# Refining a Nanobody Against a Bacterial Histidine Kinase

## The starting design and how it sat

The target was a bacterial histidine kinase, possibly only one domain of it. Such proteins commonly relay signals by phosphorylation. The binder was a nanobody, a single antibody domain that makes contact mainly through three loops, CDR1 to CDR3.

Target sequence: MDKISLYQNIFSDLESPVEDLRGDVSDNKLRSTSLKFESDIPKLERMCYIMEQVVLKKKVAATVYAGFQKISRARAIWDRFLKIADNVDKVYIFGEKDDNLKSHPNIEFIYLPKRHPLIREWFLVIDQPLAKSMMVAYDLDGFGIYKDEKKRNFKGAKSAHPRVVAKAKDILDKFIESY

Starting binder sequence: QVQLVESGGGLVQAGGSLRLSCAVSGRTDDILAAGWFRQAPGKEREFVATIFWIDDYTLYADSVKGRFTISRDTAKNMVFLQMNSLKIEDTALYYCAVLALDLDGEVSWWLFPIYWGQGTQVTVSS

Predicted starting complex, target first:
Amino acid sequence: MDKISLYQNIFSDLESPVEDLRGDVSDNKLRSTSLKFESDIPKLERMCYIMEQVVLKKKVAATVYAGFQKISRARAIWDRFLKIADNVDKVYIFGEKDDNLKSHPNIEFIYLPKRHPLIREWFLVIDQPLAKSMMVAYDLDGFGIYKDEKKRNFKGAKSAHPRVVAKAKDILDKFIESY
Amino acid sequence: QVQLVESGGGLVQAGGSLRLSCAVSGRTDDILAAGWFRQAPGKEREFVATIFWIDDYTLYADSVKGRFTISRDTAKNMVFLQMNSLKIEDTALYYCAVLALDLDGEVSWWLFPIYWGQGTQVTVSS
């Protein structure tokens, strides 16, 4: 299994300054095609929810890649991902196997081995013809540091730039091909 | 609000050419991408071509590569689809679509509503 890092490959290619999403960030910076950030879980959950609306509302020729670090982190929102899977061509779900979620013909689980770099990374990549988007967030803290896991901090990037999204897709597709 | 009006459809013989136009009006300052989709009778709407504003990066469906060219005129907010070497299977209702930032209300850098035109009919005869 190749030891790849989506964060390392995407974050370094972007030249924007790092914005702290836990504070006040101007609308212009939030609207940037690409943005580097530090964030907490509630802000990242909102970011992902908003991104997912593109594929929730109607059928679209799209591929979705989602990394949850651990599969159990997807349980609370799994009904939403089943609806996404109804609308798109394929959904790939990455994480350490610590739960058994309901299957779907368009969902493929990519279970990560222990200590794989992607276990530290929360990511969402939505590749479709018109509305390309991605985010990747590296877990600065790791599990078990806080009693409340919602206090974990992340550093990452989001982008709607088609070349950035294509790079992310290519990295993940190469990993899937070797799985 | 963004409004889209397609034009340039019609009847053409196989092997012929057509150029579709899409006039984009309203709030056009924050367009991120535009594309063409098509729907033949009894079939689902399918992707044809996309152009992205950031660097004019283009994508095409495999079925139209080498025959169709998407382009835009930024000064006039126009999107075009040049269709060459037309085939009977290209017969469809063609839709322009635009991805633009939603500037109203809550700021969301991921809420990129897709605006659709009403479509223009392309019919390819033998």

Numbering runs sequentially along each chain, not by an antibody scheme. Every structure and every verdict on binding below was computed; none was measured in an experiment.

In the starting model, CDR2 lay over target loops. Binder D55 formed a salt bridge with target R163, Y57 packed against P162 and R163, and I54 reached T33, H161 and P162. T50 hydrogen-bonded to the backbone of target P129, which framework residue F47 also covered. CDR3 supplied most of the rest. L99 rested on target L130 and A131, while W109 and W110 leaned on helical residues including M47, and E106 paired with R46.

## G35R/D55E/L103Y/S108A

The first mutant changed all three CDRs. In the parent, G35 in CDR1 only grazed target L130, D55 in CDR2 held the salt bridge with R163, and L103 in CDR3 packed on R31. S108, also in CDR3, had no steady contact. The mutant ranked far worse, so the parent was kept. The model found no reliable placement for it, leaving no new contacts to read. D55E kept the negative charge but lengthened the side chain, so charge alone may not have been enough; the four substitutions cannot be separated.

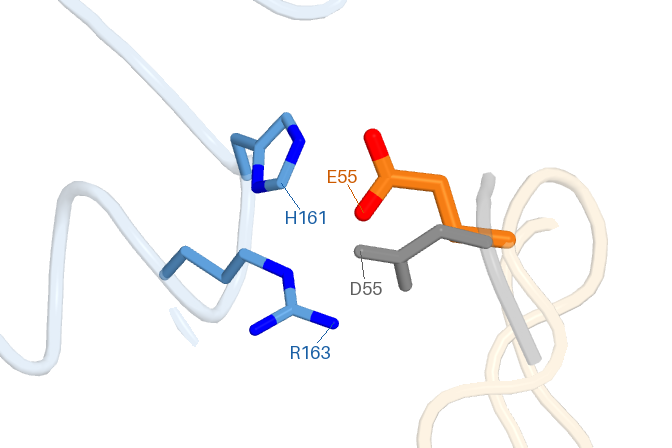
Binder D55E near target H161 and R163, with the old side chain gray, the new one orange and the target blue, the mutant being laid onto the parent's pose. Here and below, any dashes link polar atoms that lie close in one sampled model; the discussion ignores those that don't recur across predictions.

## A33P/L99Y/S108R/F112Y

Here A33 in CDR1 had packed on target L130, L99 on L130 and A131, and F112 on A160, the last two from CDR3. S108 again had no steady partner. This mutant came out behind in the prediction, and its position on the target could not be modelled with confidence. L99Y and F112Y each added a polar hydroxyl to a side chain that had packed through apolar surface, which may have cost something, though the blame cannot be assigned to any one substitution.

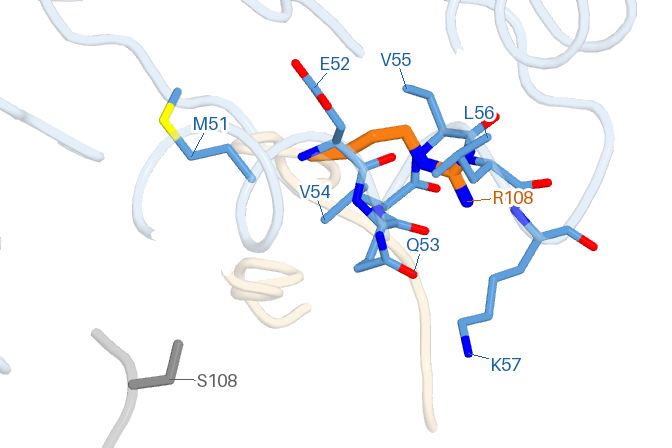
Binder S108R beside the target helix around Q53, V54 and K57, with the mutant laid onto the parent's pose.

## W109F/P113Y

Both substitutions fell in CDR3. W109 had packed on target L30, R31, M47 and K158, whereas P113 had no steady contact. By the score the mutant was far superior, and both substitutions were carried forward in the new parent. F109 now packed on M47 and I50, and the unchanged F112 gained A131. Y113 still touched nothing steadily. The smaller aromatic ring may have suited the apolar M47 and I50 better, although P113Y was not tested apart from it.

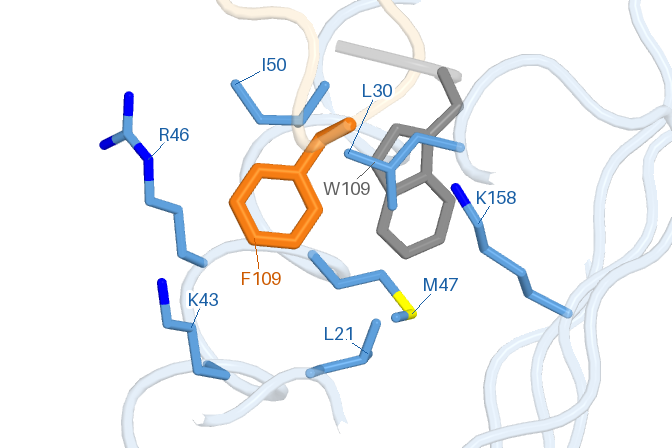
Binder W109F among target residues L30, R46, M47, I50 and K158.

## A34K/G35F/L99V/S108L

In the new parent, A34 and G35 of CDR1 just brushed target L130, L99 packed on L130 and A131, and S108 lightly met L30 and K158. The predicted affinity was far lower, and the parent stood. Again no dependable pose emerged. A34K placed a positive charge beside apolar L130, a plausible penalty, but three other substitutions came with it.

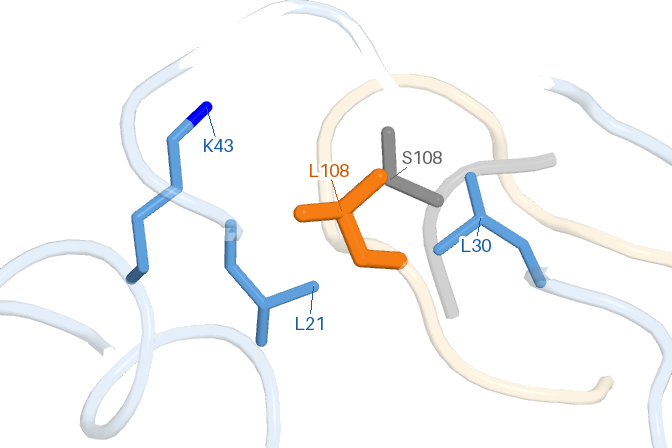
Binder S108L near target L21, L30 and K43.

## A33P/L99V/L103R/S108V

A33 had only slight contact with target L130, and S108 only slight contact with L30 and K158. L99 packed on L130 and A131, and L103 on R31. The modelled interaction got weaker, and nothing was carried forward. This time the pose was clear: P33 still skimmed L130, V99 kept L130 but lost A131, R103 hardly met R31, and V108 kept only a light touch on L30. F112 gained V54. L103R set one positive charge against another, which probably weakened that corner.

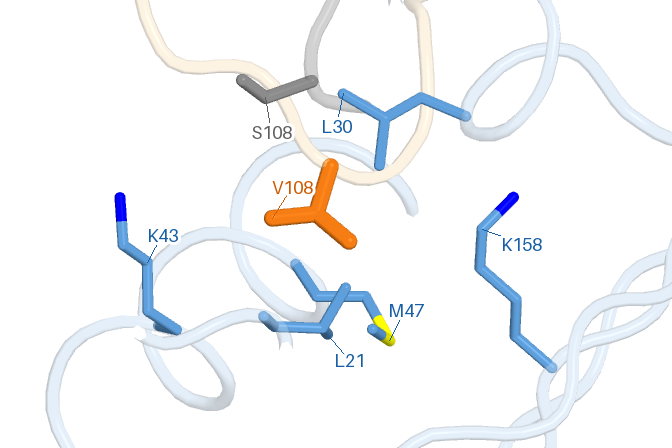
Binder S108V near target L30, M47 and K158.

## D55N/L99N

This pair tested polar side chains at two established contacts: D55, paired with target R163, and L99, packed on L130 and A131. The mutant was inferior by the score, leaving the parent in place. N55 made only faint contact with H161 and R163. N99 kept its packing and even added a hydrogen bond to the backbone of L130, while F112 gained V54. Loss of the negative charge opposite R163 is the likelier cost, since position 99 lost no listed contact.

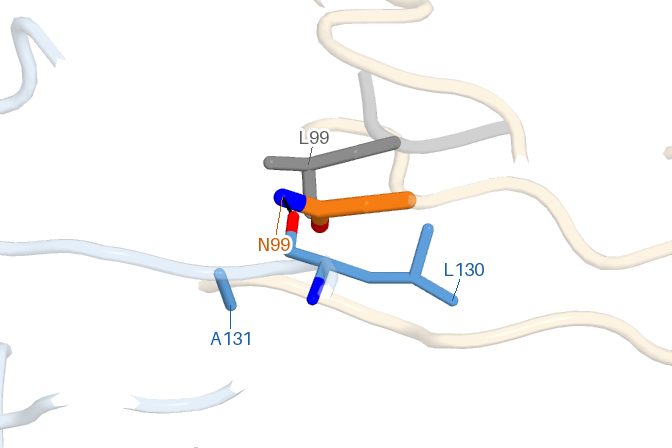
Binder L99N against target L130 and A131.

## L59P/F109Y

L59, in CDR2, lightly touched target P129 and K132, and F109 packed on M47 and I50. The mutant ranked worse than the parent, which was retained. P59 lost its steady contacts. Y109 kept both of its partners and added R46, yet F112 gave up A131. More contacts at position 109 did not bring a better prediction; the added hydroxyl may have fitted this largely apolar patch poorly, but L59P could equally be responsible.

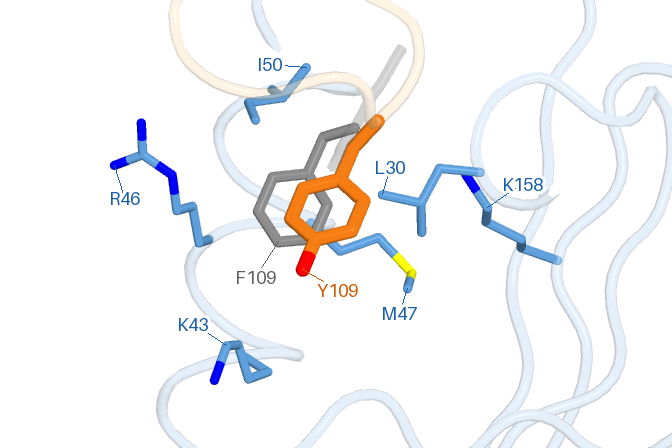
Binder F109Y among target residues R46, M47, I50 and K158.

## G35A/V107A/F109L/I114V

Three of these four substitutions trimmed or reshaped CDR3. F109 packed on target M47 and I50, I114 on L130, and V107 had no steady contact; G35 in CDR1 merely grazed L130. The prediction placed the mutant far behind the parent, which stayed unchanged. L109 held I50 but not M47. V114 still packed on L130, A35 still grazed it, and A107 brushed L30. Losing the aromatic ring at 109 is a reasonable suspect, though not an isolated one.

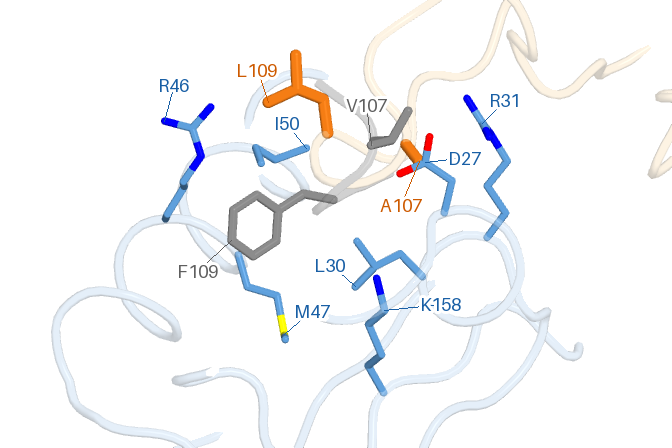
Binder F109L and V107A near target L30, R31, M47 and I50.

## Y57F/L59K/L99P/L103D

Y57 packed on target P162 and R163, L99 on L130 and A131, and L103 on R31, while L59 had light contact with P129 and K132. The modelled interaction became far weaker, and the parent went forward as before. No trustworthy pose was available. L59K brought a positive charge near K132, so repulsion may have contributed. The result says little about Y57F, which was never tested alone here.

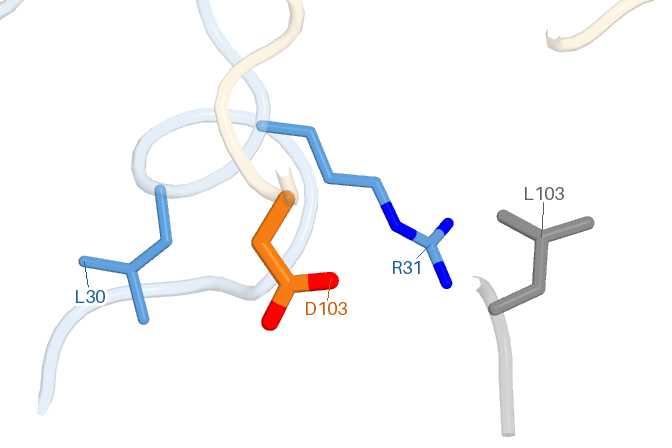
Binder L103D near target L30 and R31, with the mutant laid onto the parent's pose.

## I54V/L99E/F109E/L111I

I54 of CDR2 packed on target T33 and H161. In CDR3, L99 covered L130 and A131, F109 covered M47 and I50, and L111 only brushed I50. Ranked far worse, this mutant left the parent untouched. The model could not settle how it bound. Two glutamates had replaced apolar side chains at packed positions, and burying their charge against apolar neighbours was probably unfavourable.

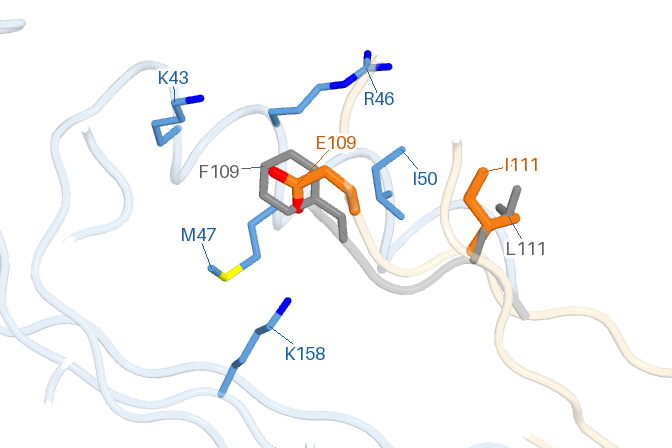
Binder F109E and L111I near target R46, M47, I50 and K158.

## V98Q/W110A

V98 lightly touched target L130. Its CDR3 neighbour W110 did much more, hydrogen-bonding to the backbone of L30 and packing on T33, K158, S159 and A160. The mutant's predicted affinity was lower, and the parent was kept. Q98 still grazed L130, but A110 retained only a faint touch on I50, and F112 lost A131. Alanine is too small to replace tryptophan's broad surface and cannot make its side-chain hydrogen bond, a likely reason for the decline.

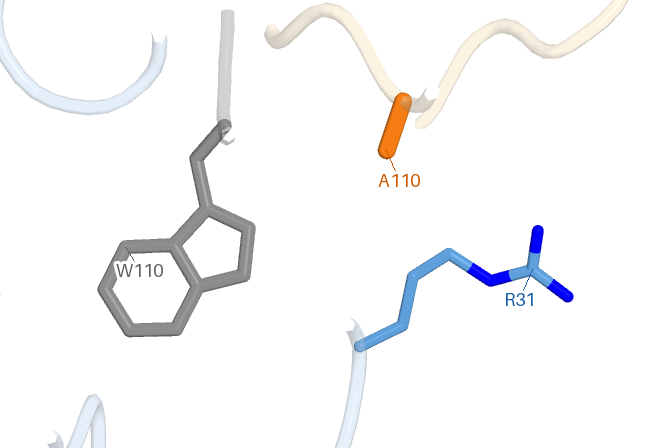
Binder W110A near target R31, with the old binder laid onto the new pose.

## D55R/I114L

D55 held its salt bridge with target R163, and I114 packed on L130. By the score this mutant was far inferior, so neither substitution was adopted. L114 still packed on L130, but R55 had no steady contact. Reversing the charge at 55 set arginine against arginine, and repulsion probably explains much of the loss.

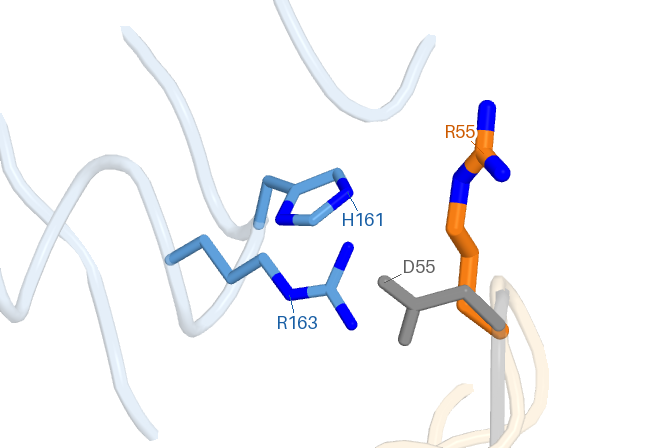
Binder D55R near target H161 and R163.

## V98K/W110V

The same two positions as in V98Q/W110A now received different side chains. V98 had grazed target L130, and W110 had made its hydrogen bond to the L30 backbone while packing on T33, K158, S159 and A160. The mutant came out far behind in the prediction, and the parent remained. No pose could be trusted. Valine, though apolar, is much smaller than tryptophan and has no side-chain hydrogen bond to offer; V98K's new charge may also have hurt.

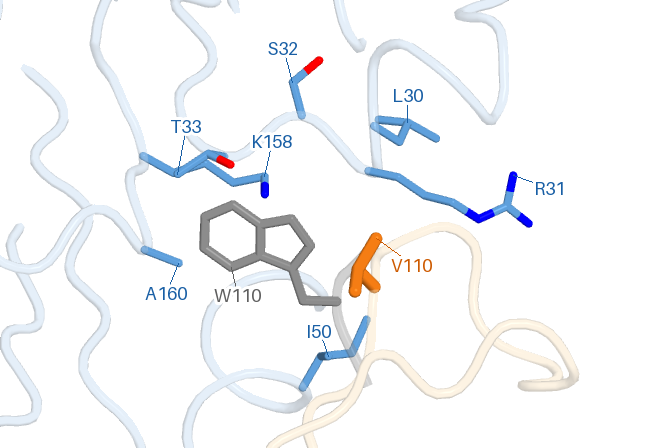
Binder W110V among target residues L30, T33, I50, K158 and A160.

## I54Y/L59D

Both positions lay in CDR2: I54 packed on target T33 and H161, and L59 lightly touched P129 and K132. The mutant scored about level with the parent, which was not replaced. Y54 only skimmed T33, and D59 touched nothing steadily. Around them, F52 gained T33 and H161 but lost K132, D55 gained a hydrogen bond to H161, and T50 lost its bond to the P129 backbone. These gains and losses may roughly have cancelled.

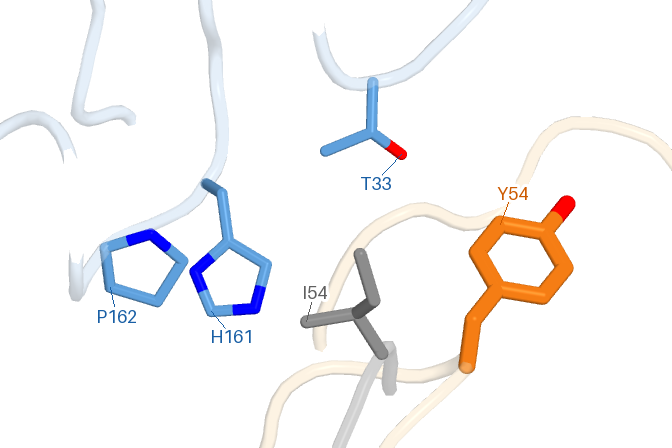
Binder I54Y near target T33, H161 and P162.

## F52L/W110P

F52 in CDR2 packed on target K132 and P162. W110 provided the hydrogen bond to the L30 backbone and the packing on T33, K158, S159 and A160. The mutant ranked far worse, and the parent was unchanged. Its placement on the target was unresolved. Both substitutions removed an aromatic ring, which probably reduced packing, but their effects cannot be divided.

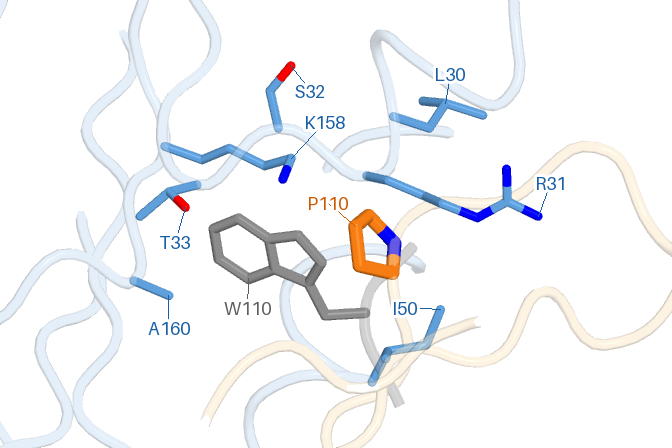
Binder W110P among target residues L30, T33, I50, K158 and A160.

## A33G/F52I/Y57F/L103F

A33 lightly touched target L130, F52 packed on K132 and P162, Y57 on P162 and R163, and L103 on R31. The modelled interaction was weaker, so all four substitutions were set aside. Several contacts had actually grown: F57 added H161, F103 added D27 and L30, and D55 now hydrogen-bonded to and packed on H161. I52 swapped K132 for H161, and L32 gained T33. G33 lost its contact, T50 lost both its hydrogen bond to P129 and its packing on L130, and I54 lost T33. The contacts do not clearly explain the ranking.

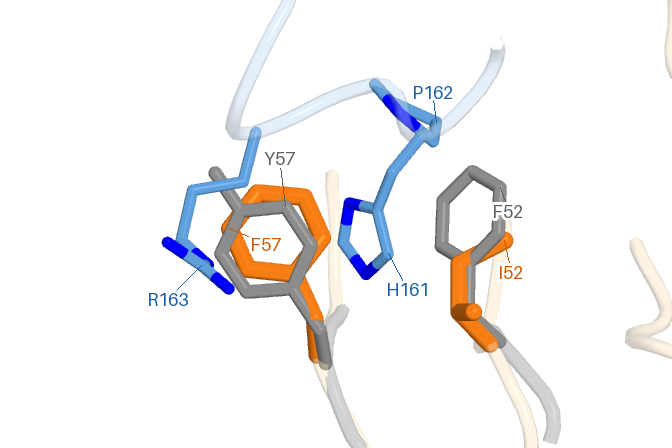
Binder F52I and Y57F near target H161, P162 and R163, with the old binder laid onto the new pose.

## A34M/D56G/Y57F/S108G

A34 grazed target L130, D56 in CDR2 had no steady contact, Y57 packed on P162 and R163, and S108 lightly met L30 and K158. This mutant ranked better than the parent and replaced it, carrying all four substitutions forward. F57 added H161, and M34 and G108 kept light contacts with L130 and L30. Framework F37 gained P129, and F52 gained T33 and A160, while F52 lost K132, I54 lost T33, and T50 lost its hydrogen bond to P129. Phenylalanine's apolar ring may suit P162, but earlier mutants with Y57F fared worse, so the whole set must share the credit.

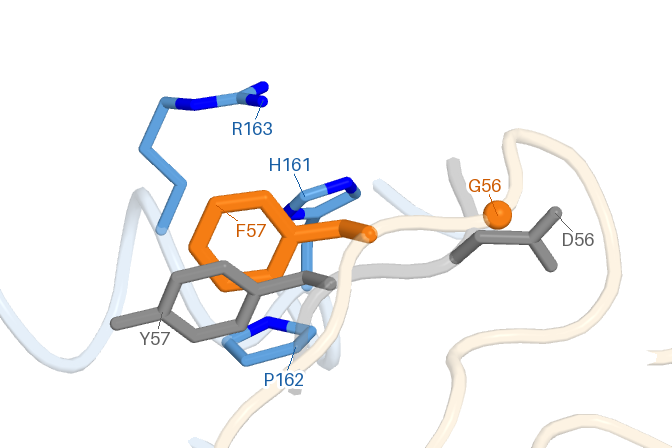
Binder Y57F and D56G near target H161, P162 and R163.

## A33G/A100L/D102L/L111V

The new parent's A33 lightly touched target L130, and L111 packed on I50. A100 and D102, both in CDR3, had no steady contact. In the prediction the mutant came out far ahead, and its four substitutions joined the new parent. V111 moved to Q53, and V107 gained Y49 and Q53. D104 formed a salt bridge with K57. G33 still grazed L130, while L100 and L102 touched nothing steadily. D30 lost its salt bridge with R31, L103 lost its packing there, and F52 lost A160. The new pairing of opposite charges at D104 and K57 probably helped, but no single substitution can be credited.

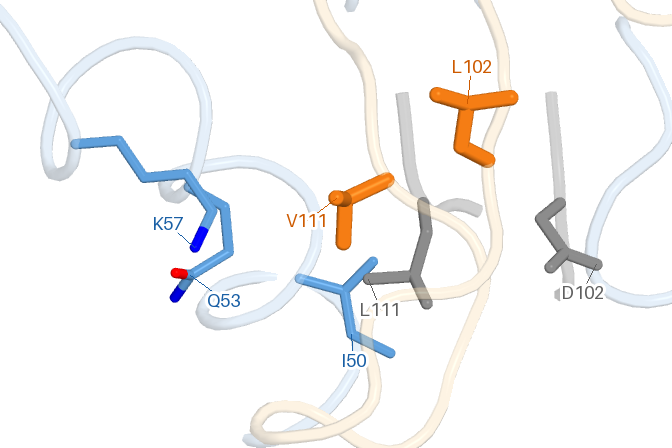
Binder L111V and D102L near target I50, Q53 and K57.

## The final design

This last mutant was the best overall, ranked far better than the starting design.

Final binder sequence: QVQLVESGGGLVQAGGSLRLSCAVSGRTDDILGMGWFRQAPGKEREFVATIFWIDGFTLYADSVKGRFTISRDTAKNMVFLQMNSLKIEDTALYYCAVLLLLLDGEVGFWVFYIYWGQGTQVTVSS

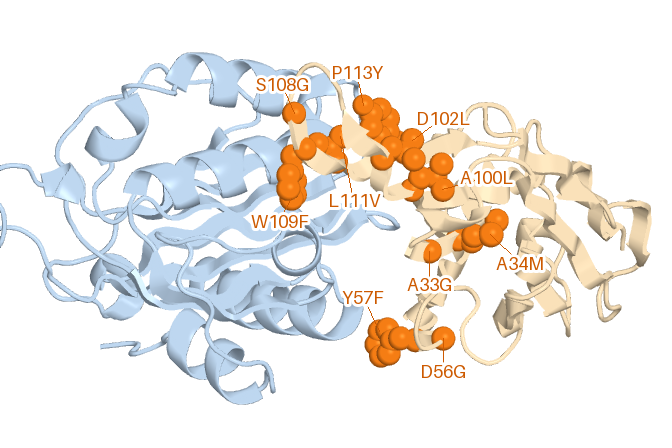
The whole final complex, with the target pale blue, the binder pale orange, and the side chains that differ from the start shown as orange spheres.

## What this target wants from a binder

The predictions favor an apolar, partly aromatic CDR3 against the target's helices. Phenylalanine at 109 was the best choice tried: tryptophan, tyrosine, leucine and glutamate all appeared in lower-ranked designs, though always with other changes in play. In the final model F109 packed on D27, L30, R31 and I50. Tryptophan at 110 also looks worth keeping, since alanine, valine and proline all accompanied losses, even though its partners shifted to D27 and R31.

Leucine at 99 suits target L130 and A131. Valine, tyrosine, asparagine, proline and glutamate there never accompanied an improvement, but each came with other substitutions. At 111, valine is favored only as part of a successful set.

In CDR2, aspartate at 55 is the safest choice beside H161 and R163. Glutamate, asparagine and arginine all appeared in weaker predictions, and the final model showed D55 hydrogen-bonded to H161. Phenylalanine at 57 can pack on H161, P162 and R163, but its benefit depended on its companions. Phenylalanine at 52 is also favored over the leucine and isoleucine tried. D104 opposite K57 adds a promising charge pair.

What to avoid follows from the same chemistry: charged side chains in the apolar patches around L130, M47 and I50, positive charge facing R163 or R31, and small replacements for W110. Contact gains alone are a poor guide, since several mutants gained contacts and still ranked worse.